Shaping a minibinder against a peptidase M48 domain-containing protein

A glutamate stood out at this site, a negative charge on a strand beside a patch of valine, isoleucine and leucine. It belonged to the target, a peptidase M48 domain-containing protein from Pseudomonadota.

The target sequence, possibly a single domain of the protein, was: MKYLILIILLTLNLNAKAESVPEIADPKLNDVALAIYVEGEIVILYNPNFCNMLGPLVCKFFLAHEYGHINLGHVLTGTYSAQTDLEADCWAVKNAPLLHVQAAHQHFLKDGFMGNWPHGTGVKRAERMSYCSAF

The starting minibinder, 67 residues long, was: DEFIRKKGGEVTPDERMLVRLLRRARKAYRKEKASRSPDSAKIARYERYLSQLRGILRARGFEIDEE

Here is the predicted structure of the unmutated complex.
Amino acid sequence: MKYLILIILLTLNLNAKAESVPEIADPKLNDVALAIYVEGEIVILYNPNFCNMLGPLVCKFFLAHEYGHINLGHVLTGTYSAQTDLEADCWAVKNAPLLHVQAAHQHFLKDGFMGNWPHGTGVKRAERMSYCSAF
Amino acid sequence: DEFIRKKGGEVTPDERMLVRLLRRARKAYRKEKASRSPDSAKIARYERYLSQLRGILRARGFEIDEE
Repeated sequence: MKYLILIILLTLNLNAKAESVPEIADPKLNDVALAIYVEGEIVILYNPNFCNMLGPLVCKFFLAHEYGHINLGHVLTGTYSAQTDLEADCWAVKNAPLLHVQAAHQHFLKDGFMGNWPHGTGVKRAERMSYCSAF
Repeated sequence: DEFIRKKGGEVTPDERMLVRLLRRARKAYRKEKASRSPDSAKIARYERYLSQLRGILRARGFEIDEE
């Protein structure tokens, strides 16, 4: 009993700190994912149709990009730019599982000079991932 | 005060969170619009969030009455 309670408390603490932000489906979202912050509350919206088209590994990378904005504080300041997008991509490269990063990199390379919405072309996005040194 | 009610079914924890966010965003939006020096970037951000949150909730069967 004593050790079971300790194990439960330890796992609860780890899970509570494991970036558990509600991820809520929005089929009308004009992006794959979007972090929203209002007065101490954060959610991530995602378009399930776009995620289905991308596949689960690439979709998870797009979610990790939003966690990058959250963890780097971009959502608190409302600061969104080419620089903060680069920082969020690099956060995702550094923190997401390798298979997700590899799948996303391959996806962006295949897009070539297409896919301008809203993060630039696939080639540019793949190039930003190469800047992260940890890639 | 905005009237927010789900037509049928139980309100899920995610939907409870969305309702809470909508109410907070509306309050923050009204406060910023009424301030002595309104920040147009904040206003635009809250307008976008309100539109997004209302759209999700309406698609999930909520009625959202405007004041």

All structures and binding changes here came from a computational model assessing predicted interfaces, and none was measured.

The binder laid two helices across the target's strands. On the first, Asp14 and Leu18 met the target's Ile24, Met17 and Leu21 covered its Val43, and Arg20 and Arg24 formed salt bridges with that glutamate, Glu41. The second helix reached the target's Asp26, Ile36, Val38 and Leu45. Each new design was made from the best so far, which I call the working design.

The first design changed Tyr49 to Asn on the second helix, where the tyrosine had rested against the target's Ile36 and Val38. This was predicted to help binding, and it was kept. Asn49 still touched Val38 and made a hydrogen bond to the backbone of the target's Tyr37. Contacts shifted along the first helix too, so the smaller side chain may have let the whole binder settle differently.

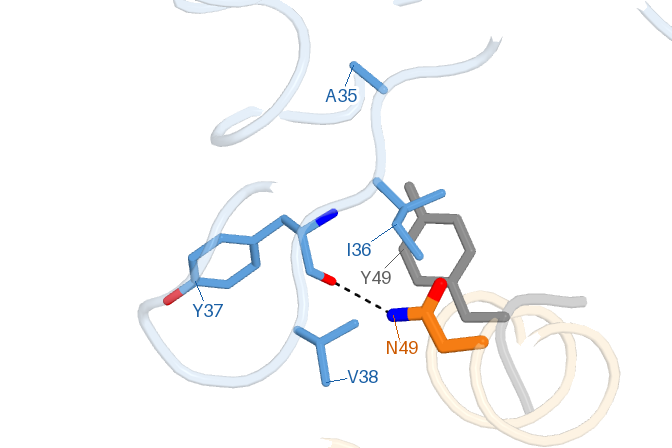
Tyr49 to Asn, with the old side chain in gray, the new one in orange and the target's Ile36, Tyr37 and Val38 in blue. Dashes in these pictures mark polar contacts in a single prediction; the discussion ignores those that don't recur across predictions.

A turn away, Arg45 to Phe replaced an arginine that now only grazed the target's Tyr37. The expected effect was stronger binding, and the mutation was carried forward. The ring lay against the target's Tyr37, Leu76, Thr77 and Gly78, a largely nonpolar corner that probably suited an aromatic group better than a flexible, charged one.

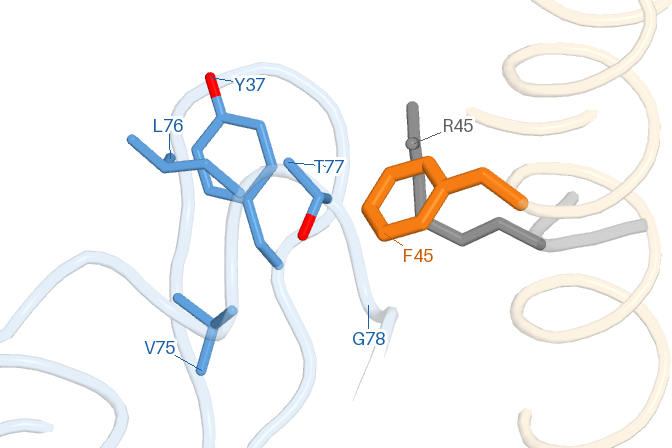
Arg45 to Phe, beside the target's Tyr37, Leu76, Thr77 and Gly78.

On the first helix, Leu18 to Gln altered a side chain that sat against the target's Ile24. The model suggested much looser binding, and the leucine stayed. No reliable pose emerged, but a polar amide would plausibly be a poor partner for isoleucine.

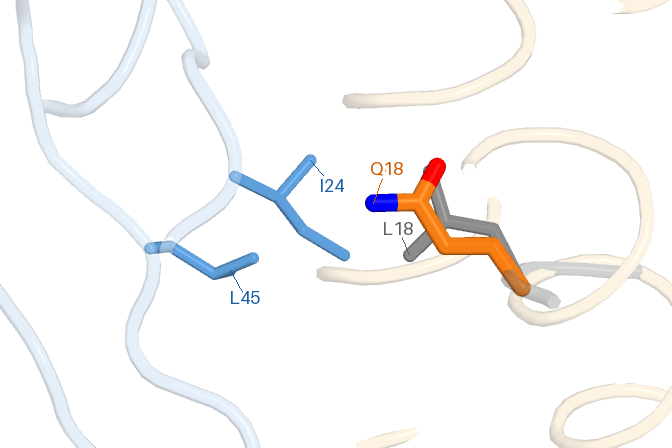
Leu18 to Gln, overlaid on the earlier pose near the target's Ile24 and Leu45.

The next design combined Met17 to Glu with Phe45 to Arg. The methionine had touched the target's Pro22 and Ile24, and the phenylalanine had filled the corner by its Tyr37. When the pair was modelled, the complex was greatly destabilized, and neither was kept. Glu17 sat near the like charge of the target's Glu41, while Arg45 reached only Tyr37. Repulsion probably added to the cost of losing the ring, although Glu17 was not tested alone.

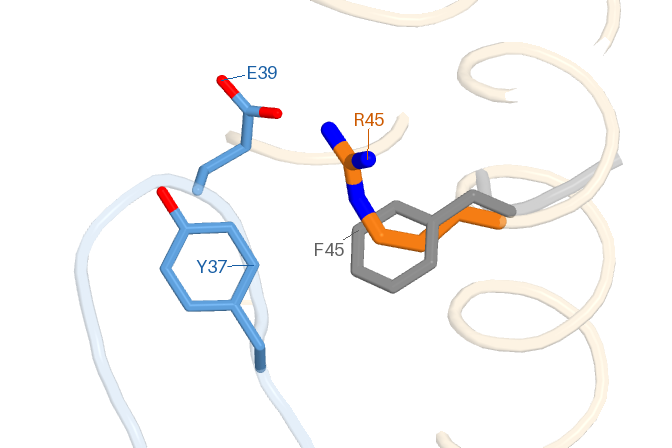
Phe45 to Arg near the target's Tyr37 and Glu39, with the old binder overlaid on the new pose.

Gln52 to Phe changed a second-helix residue that lightly brushed the target's Leu29, Leu34 and Leu45. Relative to the working design, it was predicted to disfavor complex formation strongly, and it was dropped. The ring did meet the target's Leu34, Ile36 and Leu45, but the binder's Leu21 and Leu53 both lost the target's Val38, and Phe45 lost its contact with Gly78. So bulky a group may have propped the helices away from the surface.

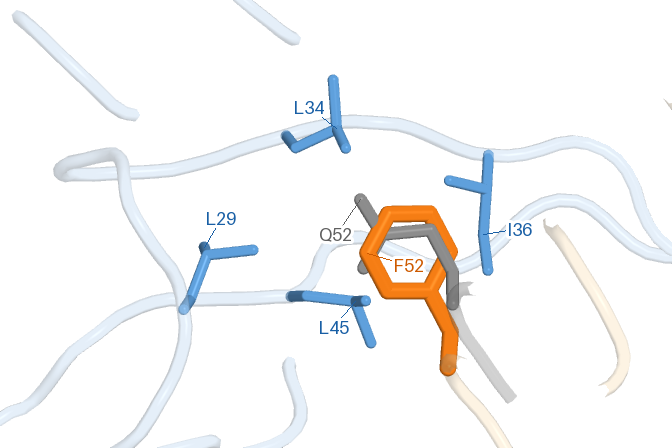
Gln52 to Phe, among the target's Leu29, Leu34, Ile36 and Leu45.

Next door, Leu53 to Asp replaced a leucine lying on the target's Val38. This hurt predicted binding badly, so the working design stood. The binder could not be placed with confidence, and I suspect the cost lay in pressing a carboxylate against a nonpolar strand surface.

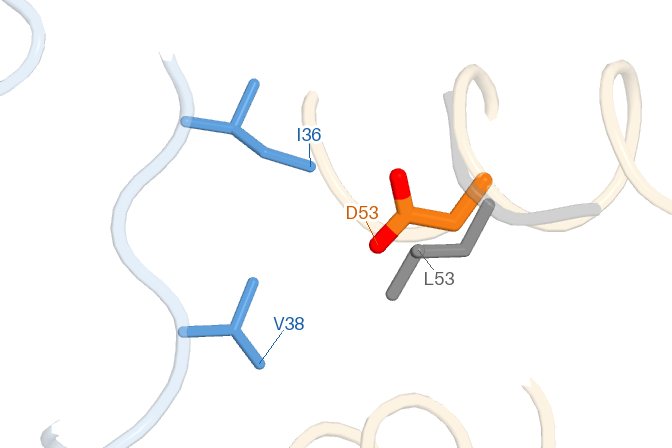
Leu53 to Asp, overlaid on the earlier pose by the target's Ile36 and Val38.

Leu21 to Lys changed the first-helix residue that spanned the target's Val38, Glu41 and Val43. The computed effect was far weaker binding, and the mutation was discarded. There was no trustworthy pose to inspect. A lysine might in principle pair with Glu41, but covering the valines with a hydrophobic side chain apparently mattered more.

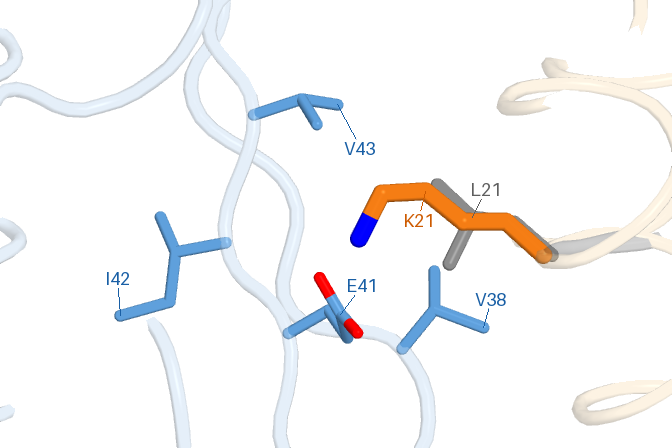
Leu21 to Lys, overlaid on the earlier pose by the target's Val38, Glu41 and Val43.

Arg24 to Lys and Ile56 to Ala came together. The arginine had touched the target's Glu39 and paired with its Glu41, while the isoleucine, on the second helix, had met its Asp26 and Leu45. The modelled complex suggested tighter binding, and both entered the working design. Lys24 kept the salt bridge and made a hydrogen bond to the Glu39 backbone, and Ala56 held the same partners with less bulk. Either could have improved the fit, and the credit could not be divided.

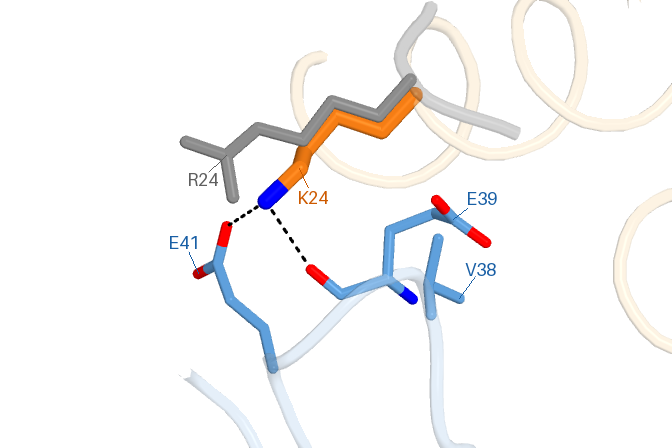
Arg24 to Lys, beside the target's Val38, Glu39 and Glu41.

Leu18 to Arg returned to the leucine facing the target's Ile24. When it was modelled, the complex was severely destabilized, and Leu18 was retained. No dependable arrangement was found. As with glutamine, a polar end group seemed ill suited to this hydrophobic spot.

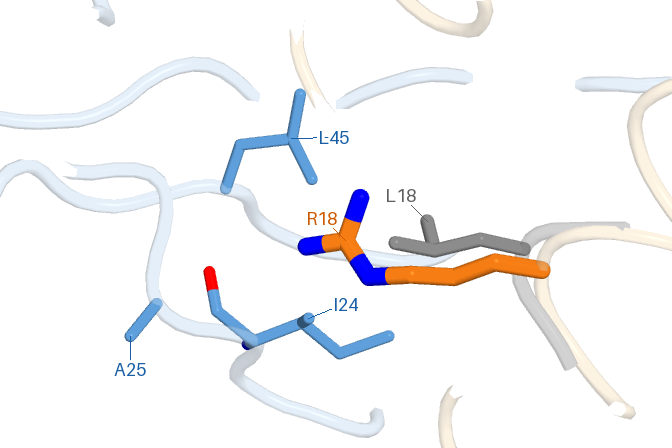
Leu18 to Arg, overlaid on the earlier pose near the target's Ile24, Ala25 and Leu45.

Glu15 to Asp and Lys31 to Ala changed two first-helix residues that had no lasting contact with the target. Relative to the working design, the pair seemed in the model to favor complex formation, and both were kept. Neither new residue touched the target steadily. Packing shifted elsewhere, with the binder's Leu53 taking over from Gln52 on the target's Ile36, but the contacts did not clearly explain the gain.

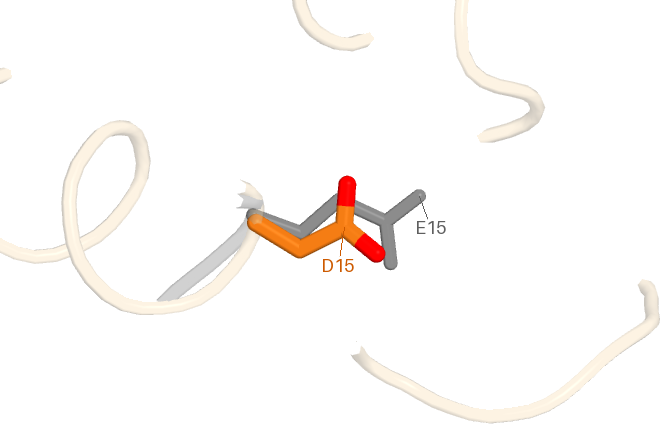
Glu15 to Asp, with no target residue near enough to be drawn.

Leu18 to Tyr was paired with Ala59 to Arg. The leucine had met the target's Ile24, and the alanine, late in the second helix, had sat against its loop at Pro27 and Lys28. Together they were predicted to hurt binding greatly, and both were dropped. The model gave no convincing pose. Either larger side chain might have crowded its site, so neither could take the blame alone.

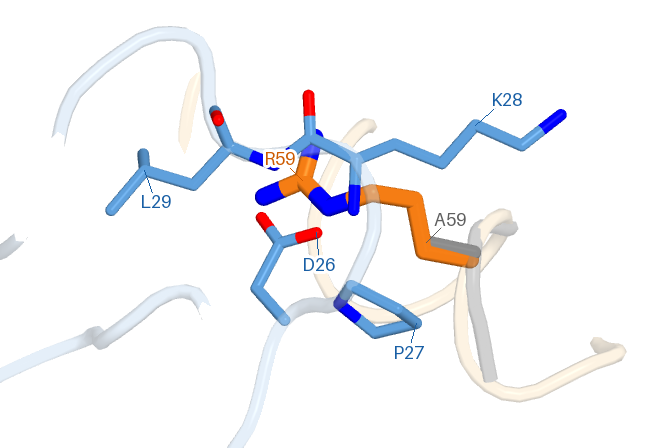
Ala59 to Arg, overlaid on the earlier pose by the target's Asp26, Pro27, Lys28 and Leu29.

Another design made Met17 to Gly and Arg20 to Trp. The methionine had covered the target's Pro22 and Ile24, and the arginine had paired with its Glu41. The expected effect was much weaker binding, and the working design was unchanged. The binder's placement was uncertain. Glycine offers no side chain and tends to loosen helices, while tryptophan is large and cannot form a salt bridge, and any of these could have contributed.

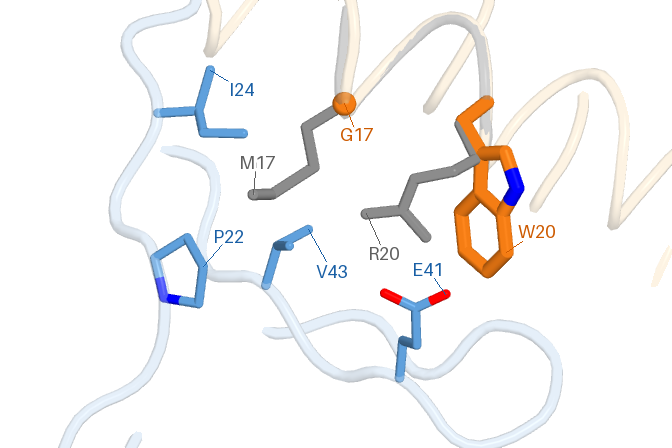
Met17 to Gly and Arg20 to Trp, overlaid on the earlier pose by the target's Pro22, Ile24, Glu41 and Val43.

On the second helix, Gln52 to Leu came with Gly55 to Asn. The glutamine now rested on the target's Leu34, and the glycine just skimmed its Asp26. The modelled complex suggested little change in binding, and the pair was not adopted. Both new residues made the same contacts as the old. Position 52 thus seemed to accept a hydrophobic side chain, which pointed to size or shape as the earlier trouble with phenylalanine.

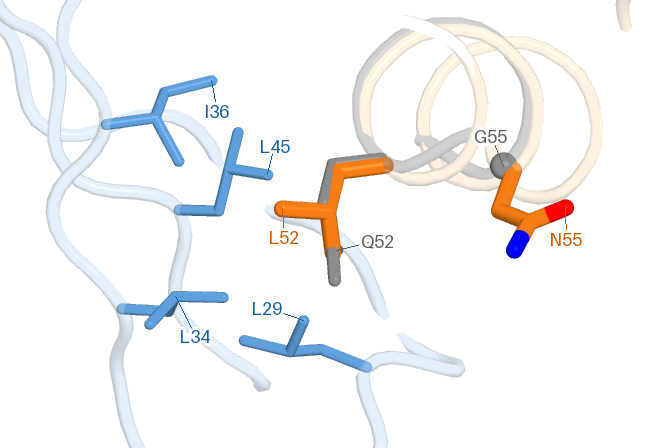
Gln52 to Leu and Gly55 to Asn, near the target's Leu29, Leu34, Ile36 and Leu45.

Asp14 to Ser and Arg20 to Tyr replaced an aspartate touching the target's Ile24 and the arginine paired with its Glu41. When they were modelled, the complex was essentially unaffected, and the working design stood. Ser14 still met Ile24, and Tyr20 lay against Glu41 without a salt bridge. That charge pair therefore looked dispensable, unless the serine had offset its loss.

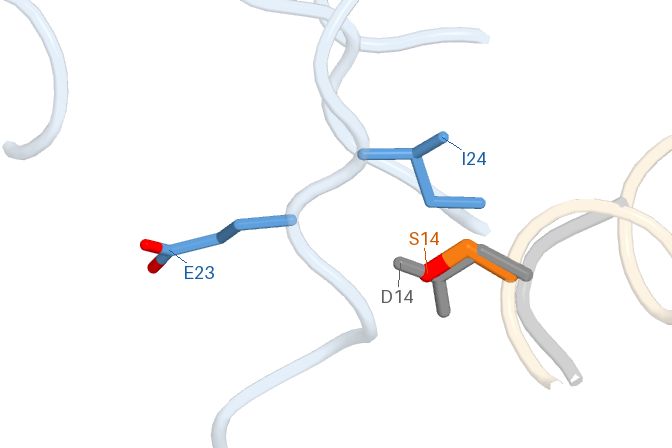
Asp14 to Ser, beside the target's Glu23 and Ile24.

Leu53 to Phe changed a leucine that by now sat on the target's Ile36. Relative to the working design, it left predicted complex formation about the same, and it was not kept. The ring reached the target's Val38 and Val43 as well as Ile36. Taken with the aspartate result, this suggested that the position needed a hydrophobic group but gained little from a larger one.

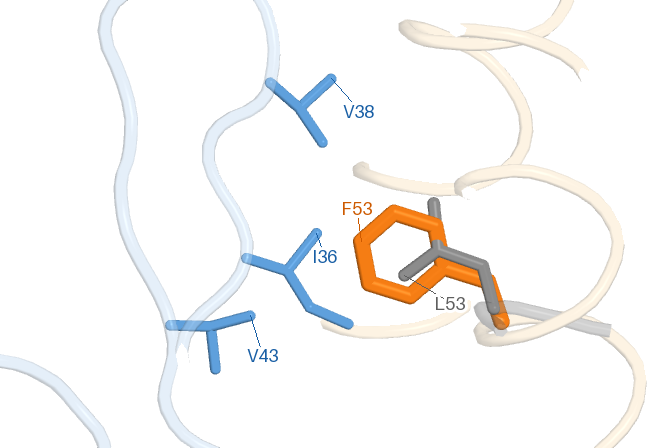
Leu53 to Phe, against the target's Ile36, Val38 and Val43.

Asn49 to Asp altered the residue that touched the target's Val38 and hydrogen-bonded to its Tyr37 backbone. This made no real difference to predicted binding, and the asparagine stayed. Asp49 kept the Val38 contact but lost the hydrogen bond, so the original gain over tyrosine probably owed more to size than to that bond.

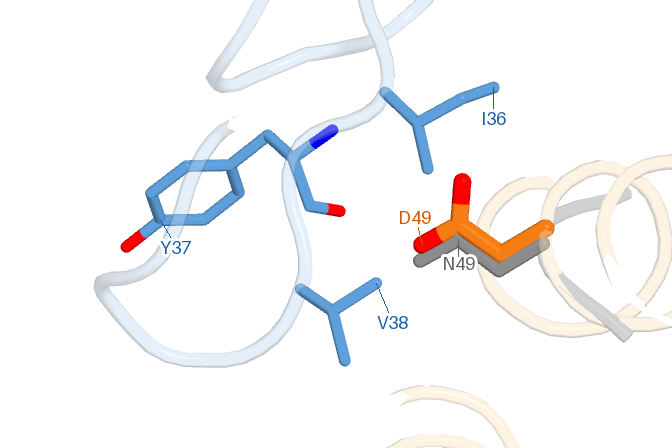
Asn49 to Asp, beside the target's Ile36, Tyr37 and Val38.

Leu18 to Asp was combined with Arg60 to Lys. Both old residues had leaned on the target's Ile24, and the arginine, from the second helix, had also hydrogen-bonded to its Ala25 backbone. The computed effect was far weaker binding, and neither was kept. No credible pose remained. The aspartate was the likelier culprit, given the other polar replacements of Leu18, but the lysine was never tested separately.

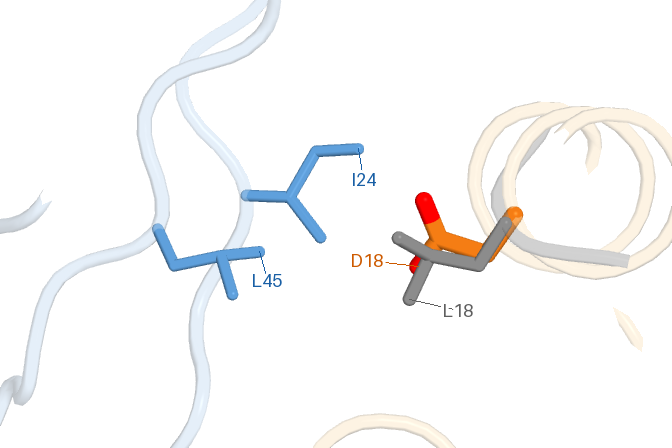
Leu18 to Asp, overlaid on the earlier pose near the target's Ile24 and Leu45.

The best design overall carried Glu15 to Asp, Arg24 to Lys, Lys31 to Ala, Arg45 to Phe, Tyr49 to Asn and Ile56 to Ala. It was predicted to bind far better than the starting design, and its interface was modelled with confidence.

Its sequence was: DEFIRKKGGEVTPDDRMLVRLLRKARKAYRAEKASRSPDSAKIAFYERNLSQLRGALRARGFEIDEE

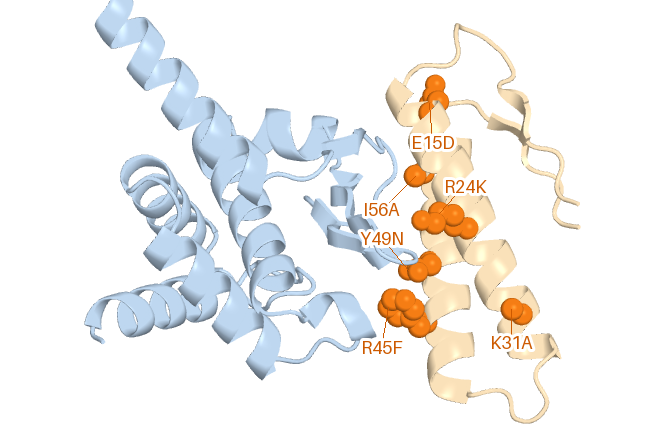
The whole final complex, with the target in pale blue, the binder in pale orange and the side chains that differ from the start as orange spheres.

For this target, the predictions favored a hydrophobic center, with the binder's Leu18 on the target's Ile24, Leu21 across its Val38 and Val43, and leucine or phenylalanine at 53 over its Ile36. They preferred an aromatic ring to arginine at binder position 45, by the target's Tyr37 and Leu76, and a compact asparagine or aspartate at 49. Position 52 accepted a medium side chain, glutamine or leucine.

Around that center, the favored design set Met17 on the target's Pro22 and Ile24, Lys24 and the apparently replaceable Arg20 by its Glu41, alanines at 56 and 59 against its loop from Asp26 to Lys28, and Arg60 at its Ala25 backbone, though none of these was tested alone. The predictions argued against polar residues at 18, lysine at 21, aspartate at 53 and a bulky ring at 52, and, less certainly, against an acid at 17, close to the target's Glu41.